Scientist: The starting design is a 74-residue minibinder against uracil phosphoribosyltransferase.

Target sequence: MTFVFDHPLIKDKLTRMRKIQTESTKFRDNLKEITQLMAYEVTKDLELDRIEIETPITKMLGYKLKEKIVLIPILRAGLGMVDGLKELIPTASIGHIGIYRDEETAQPKEYYCKMPANLTNGNAIILDPMLATGGSASKAIEIIKTYRPKTISFICLVAAPEGLKEIEKNHPDINIYVAALDEKLNEKYYIVPGLGDAGDRIFGTK

Starting binder: MHRYERELIELKEGVKEVKKKRPEFSQEEKNMIRLIETLIEVIEEAGDKLSVAYKDELAADAAQLYKALVKALQ

Predicted structure:
Amino acid sequence: MTFVFDHPLIKDKLTRMRKIQTESTKFRDNLKEITQLMAYEVTKDLELDRIEIETPITKMLGYKLKEKIVLIPILRAGLGMVDGLKELIPTASIGHIGIYRDEETAQPKEYYCKMPANLTNGNAIILDPMLATGGSASKAIEIIKTYRPKTISFICLVAAPEGLKEIEKNHPDINIYVAALDEKLNEKYYIVPGLGDAGDRIFGTK
Amino acid sequence: MHRYERELIELKEGVKEVKKKRPEFSQEEKNMIRLIETLIEVIEEAGDKLSVAYKDELAADAAQLYKALVKALQ
């Protein structure tokens, strides 16, 4: 399932991120805020346990999340999306995965993969602000599946239709959440209209 | 000595000094520290799987975050 957000606050904040003049601090602030807004939809169907609690007035049955949440940024740009979710879900664990293109085979391959133990049977939320060709995302999902999480969701800011098709072809069983579906990839594989290189804009590098 | 290697030495020392001088950090400062430390760990643990050029790129990312952290601490 692919969900494309249609929310005025997300559109407003994303426009600020698209502007060439927006500096990295403001870029990161808007990314964090958009990710928090998207979390409402991404987490809506998570299972709950009932727990007994005491308010200042009385005892009651409340709720807590049943499954562990594991945030998995795809390095490097996905790192910019972690803080927003970790603030909302302080009990979430964090894994990291780095994917590169093998020079000899032209295939995606991981250079870094470190996952918390609770990824097994947990709710995995994979983070990458840009879904361009879908190669890195598709490979990351493949690797994460080997840990046998209970659910897998993928969150991005901007996606090209090419990248969505790649993931739907290779991983039709996962949920994809997109702040904006952009027009296409250009000949250099940048998302159009896009926002440039998300990693550079997050970290303030060239 | 590669550029990223110098950068890592400086970053580790800088973050250590920042933590030594301050008992607590704002949420934004905590987030920056976590991102810097994650990038350092990735560079060190990737080993030969990651090119020197890309390690230099990750180190530059961490250095820019460190500059932002220092500015936020003012």

How does it sit on the target?

Colleague: It uses its second and third helices. Binder L35, L39, V42 and L65 cover a hydrophobic patch formed by target L75, L79, Y112 and F203, with salt bridges and hydrogen bonds around it. Every structure and binding outcome here is computed by a predictive model, not measured.

Scientist: Binder V42 rests against target L75 and Y112. Binder D61 salt-bridges target R76, hydrogen-bonds to T205 and touches F203. Does V42→W + D61→Y bind more tightly or more loosely than the start?

Colleague: More loosely, by prediction, and with no reliable pose. Two bulky rings may crowd the interface, and tyrosine gives up the charge pairing with target R76, but the effects can't be separated.

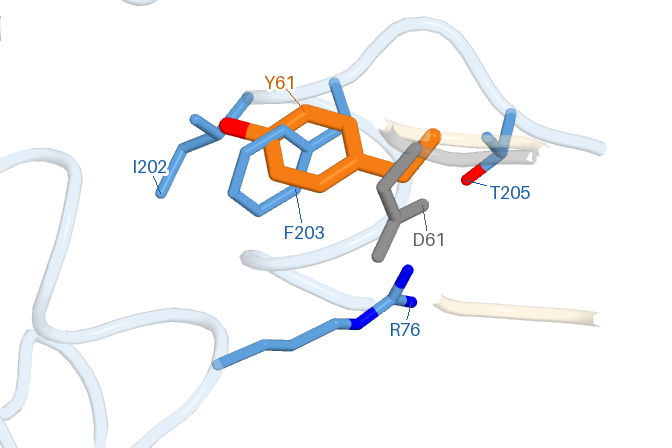
D61→Y is overlaid on the earlier pose near target R76, F203 and T205, with the old side chain gray, the new one orange and target residues blue. The close-ups each come from a single predicted structure, whose polar contacts are dashed; the description keeps to bonds found in a majority of the models.

Scientist: Binder N31 touches target D83 and hydrogen-bonds to E87, while binder Q64 grazes target F203, G204 and T205. Would you expect N31→K + Q64→T to destabilise the complex?

Colleague: Yes, it is likely destabilised, and the binder's placement is uncertain. Lysine would seem to suit those acidic neighbours, so charge alone doesn't explain this.

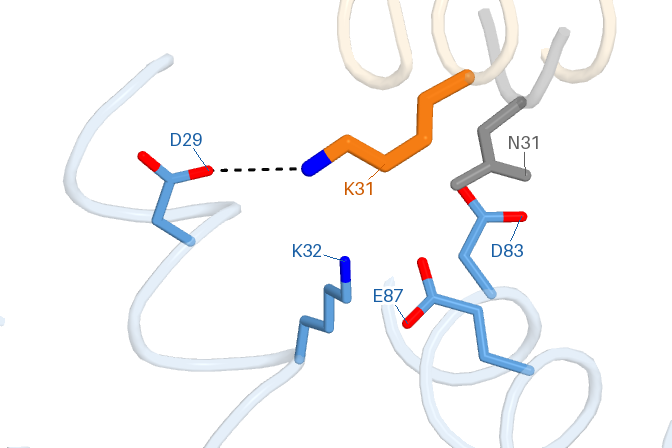
N31→K is shown with target D29, K32, D83 and E87.

Scientist: Binder L39 lies against target L79 and F203, and binder K49, in a loop, against target Y111. Would L39→M + K49→V bind less well?

Colleague: Yes, it is predicted to. No dependable pose emerges, though methionine may fit the patch less snugly, or valine may fall short of the tyrosine.

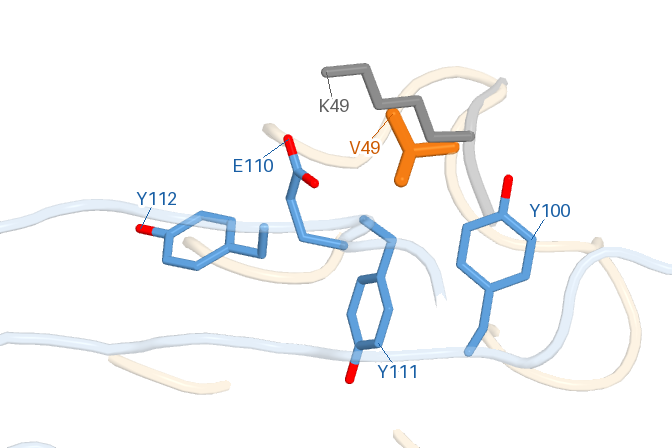
K49→V is overlaid on the earlier pose near target Y100, E110, Y111 and Y112.

Scientist: N31→K + D61→Y replaces the binder's polar links to target E87, R76 and T205. Is binding tighter or looser?

Colleague: Looser in the prediction, with no clear placement. Losing polar anchors on both helices is a plausible cause, but neither mutation is seen alone.

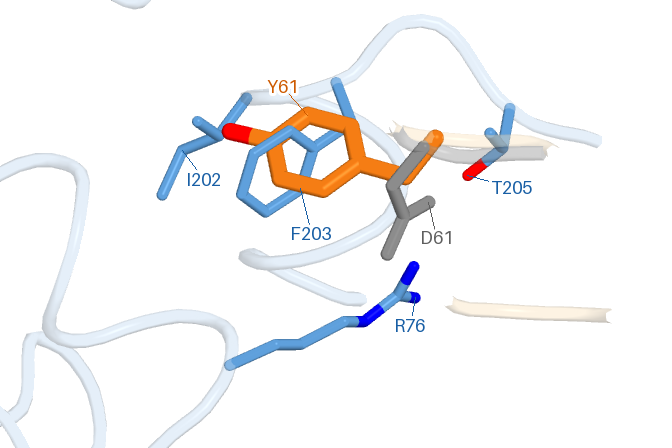
D61→Y is overlaid on the earlier pose beside target R76, I202, F203 and T205.

Scientist: On the third helix, binder L58 leans on target R76, and binder A60 just reaches target T205. Would L58→E + A60→Y destabilise the complex?

Colleague: Yes, that is the expectation, and the new contacts are unresolved. Glutamate might pair with arginine, but perhaps leucine's packing matters more, or the tyrosine is too large.

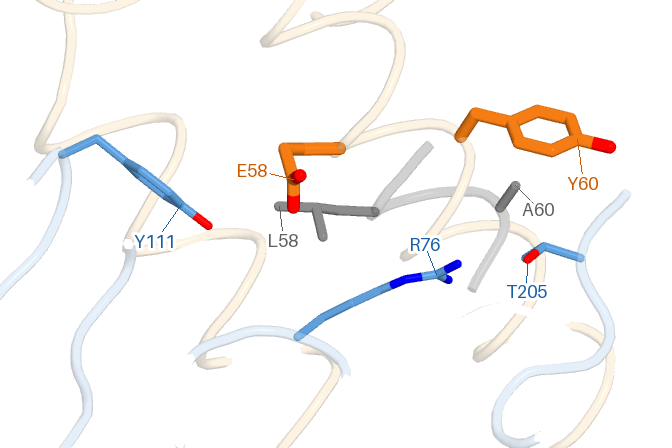
L58→E + A60→Y is shown with target R76, Y111 and T205.

Scientist: N31→L + V42→I alters the binder's contacts with target D83 and E87, and with L75 and Y112. Would it bind less well?

Colleague: Yes, modelled binding is weaker, without a trustworthy pose. Leucine's side chain can't hydrogen-bond to target E87, which may matter, though isoleucine's extra carbon could also be responsible.

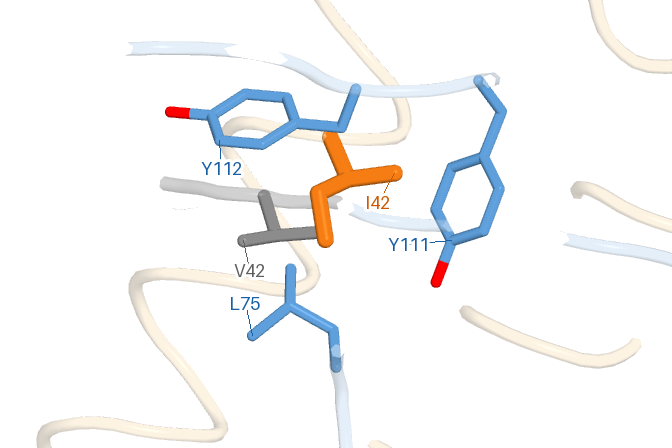
V42→I is shown with target L75, Y111 and Y112.

Scientist: What about N31→Y + D61→E, at the binder positions that hold target E87 and R76: tighter or looser?

Colleague: Predicted looser, and its position is unclear, so the start remains the running best. Glutamate keeps the charge, so I suspect its extra length, the tyrosine's bulk, or both.

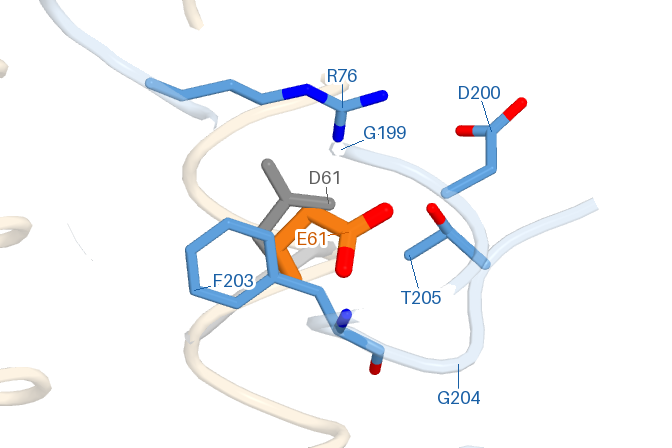
D61→E is overlaid on the earlier pose near target R76, D200, F203 and T205.

Scientist: Binder R22 sits in a loop with no lasting target contact. Would R22→Y destabilise the complex?

Colleague: No, predicted stability stays about the same, and the mutation isn't kept. Tyrosine doesn't engage the target either, which probably explains it.

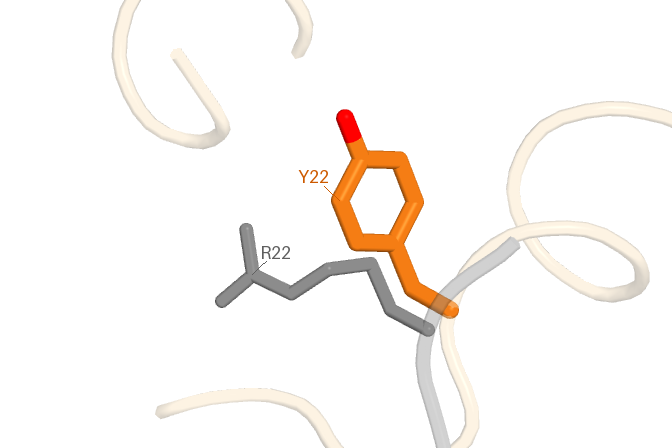
R22→Y is shown with no target residue close enough to draw.

Scientist: On the second helix, binder M32 brushes target R28, and binder E41 salt-bridges target K114. Would M32→L + E41→Q bind less well than the running best?

Colleague: No, it is predicted to bind far better, and becomes the running best. L32 still only brushes target R28. Q41 loses the salt bridge and lightly touches target Y112 and K114, while binder R34 loses its packing against target V82. These contacts don't explain the gain. Leucine might steady the helix, or glutamine might ease repulsion among the binder's many glutamates, but neither can be credited alone.

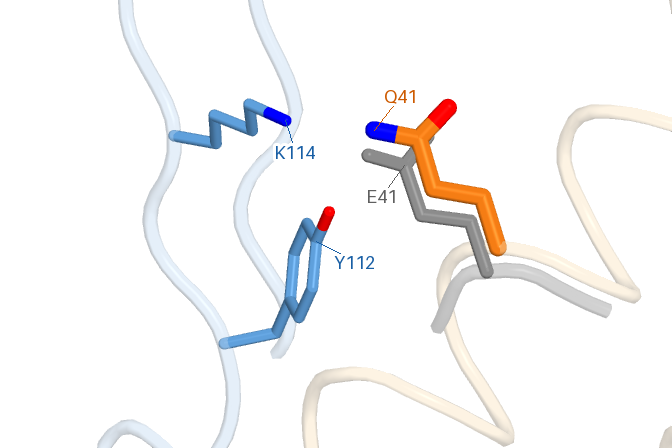
E41→Q is shown with target Y112 and K114.

Scientist: In this running best, binder Y54 no longer rests on target Y111, and neither it nor R22 has a consistent target partner. Does R22→Y + Y54→Q bind more tightly or more loosely?

Colleague: More tightly, as computed, so both mutations carry forward. Y22 stays out of the interface, and Q54 grazes target Y100. Since R22→Y alone was neutral in the starting design, Y54→Q is the likelier contributor, although so faint a contact hardly says why.

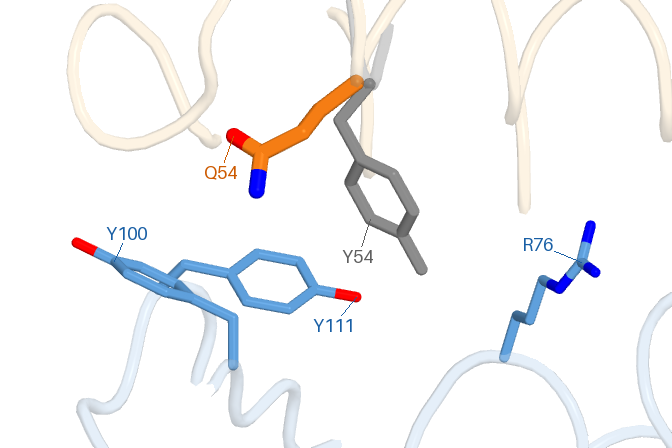
Y54→Q is shown with target R76, Y100 and Y111.

Scientist: Binder E45 hydrogen-bonds to target Y112. Would you expect E45→D to destabilise the complex?

Colleague: Yes, it is likely destabilised, so E45 stays. Aspartate still touches target Y112, but the hydrogen bond is gone. The charge is unchanged, which suggests that glutamate's extra methylene supplies the necessary reach.

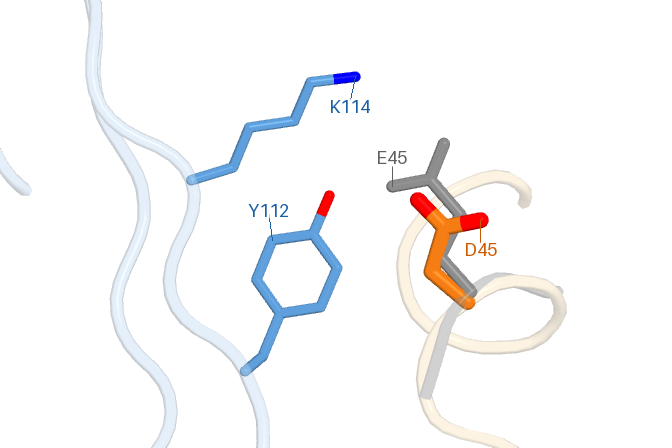
E45→D is shown with target Y112 and K114.

Scientist: Binder K49 still lies against target Y111. Would K49→G bind less well?

Colleague: Yes, less well by prediction, so lysine is retained. Glycine makes only glancing contact with target Y100 and Y111. Lysine's long hydrocarbon stem probably gives the ring a surface to rest on, and glycine may also loosen the loop. The earlier design with valine here fits a need for length, though it carried another mutation.

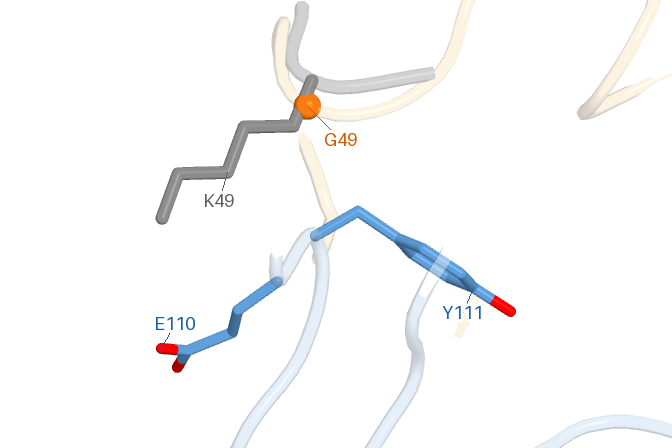
K49→G is shown with target E110 and Y111.

Scientist: Binder A68, on the third helix, scarcely reaches target R28. Does A68→D bind more tightly or more loosely?

Colleague: It is predicted to bind more tightly, and becomes the running best. D68 forms a salt bridge with target R28, while binder Q64 loses its packing against target T205. Giving the arginine an oppositely charged partner probably outweighs that loss.

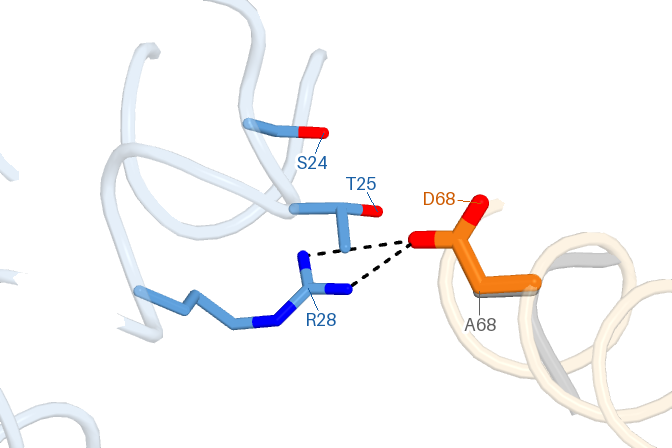
A68→D is shown with target S24, T25 and R28.

Scientist: Binder A46, on the second helix, lightly touches target Y111 and Y112. Would A46→W destabilise the complex?

Colleague: Yes, the predicted loss is large, and alanine stays. Tryptophan presses against target Y111, Y112 and C113, but binder K49 loses its packing with target Y111, as does binder L58 with target R76. The big ring seems to gain its contacts by displacing more useful ones.

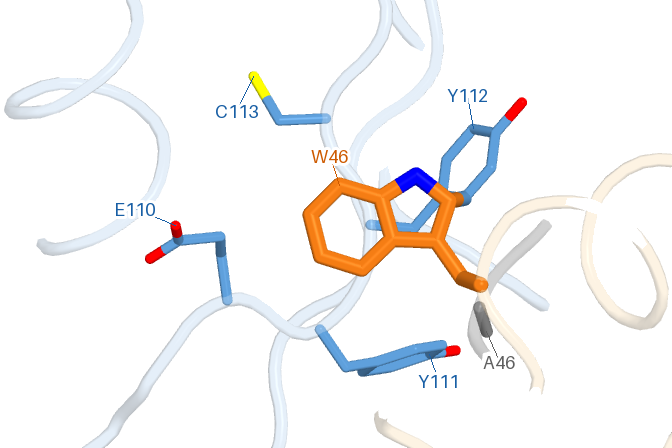
A46→W is shown with target E110, Y111, Y112 and C113.

Scientist: Binder R34 salt-bridges target D83, and binder Q54 grazes target Y100. Would R34→Y + Q54→N bind less well?

Colleague: No, it is expected to bind about as well, so the running best stands. Y34 lies against target L79, V82, I94 and H96, hydrogen-bonding to the histidine, while N54 has no regular partner. Binder Q41 gains a hydrogen bond to target Y112, and binder V42 reaches target Y111. However, the D83 salt bridge goes, along with the packing of binder Q27 and the hydrogen bond of N31 to target E87. Gains and losses may simply cancel.

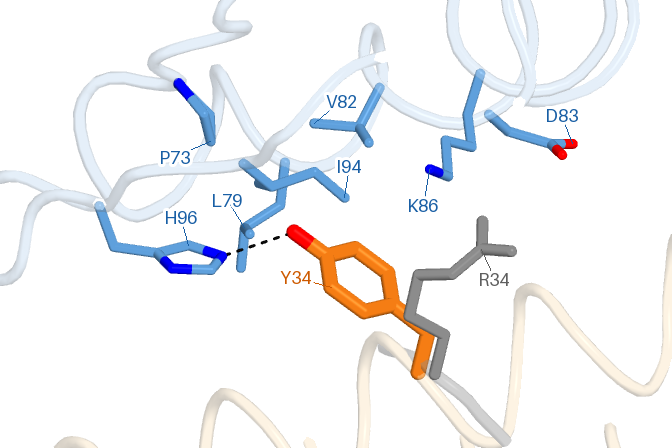
R34→Y is shown with target L79, V82, D83, I94 and H96.

Scientist: Which design ranks best overall?

Colleague: The one carrying R22→Y + M32→L + E41→Q + Y54→Q + A68→D. Its predicted binding is far better than the start's, and its interface is modelled with confidence.

Its sequence: MHRYERELIELKEGVKEVKKKYPEFSQEEKNLIRLIETLIQVIEEAGDKLSVAQKDELAADAAQLYKDLVKALQ

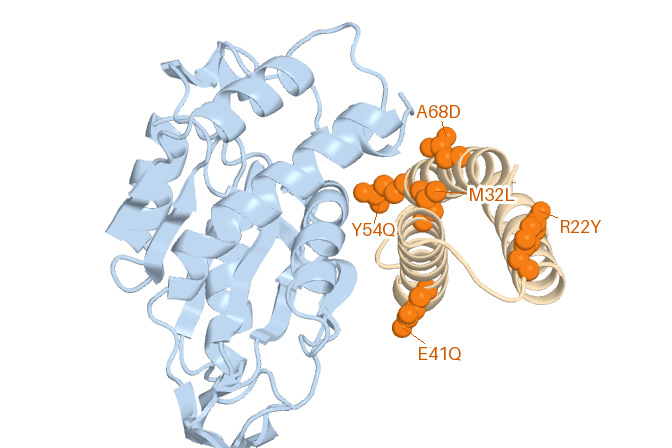
The whole final complex is shown with the target pale blue, the binder pale orange and side chains that differ from the start as orange spheres.

Scientist: So what does this target want from a binder?

Colleague: The predictions favor a hydrophobic centre, with binder L35, L39, V42 and L65 covering target L75, L79, Y112 and F203. Around it, they favor acids placed to meet the target's bases: binder D68 for R28, D61 for R76, and E45 for K114, with enough length to hydrogen-bond to target Y112. A long side chain at binder 49 suits target Y111, and binder L58 supports target R76. Binder N31 and R34 meet the target's acidic E87 and D83, though a design with tyrosine at 34 does about as well.

They also favor leucine at binder 32 and glutamines at 41 and 54, but that evidence comes from paired mutations, as does the case for leaving 31, 39, 42, 58 and 61 alone. The clearest things to avoid are shortening binder E45, stripping away the side chain of K49, and putting a residue as bulky as tryptophan at 46.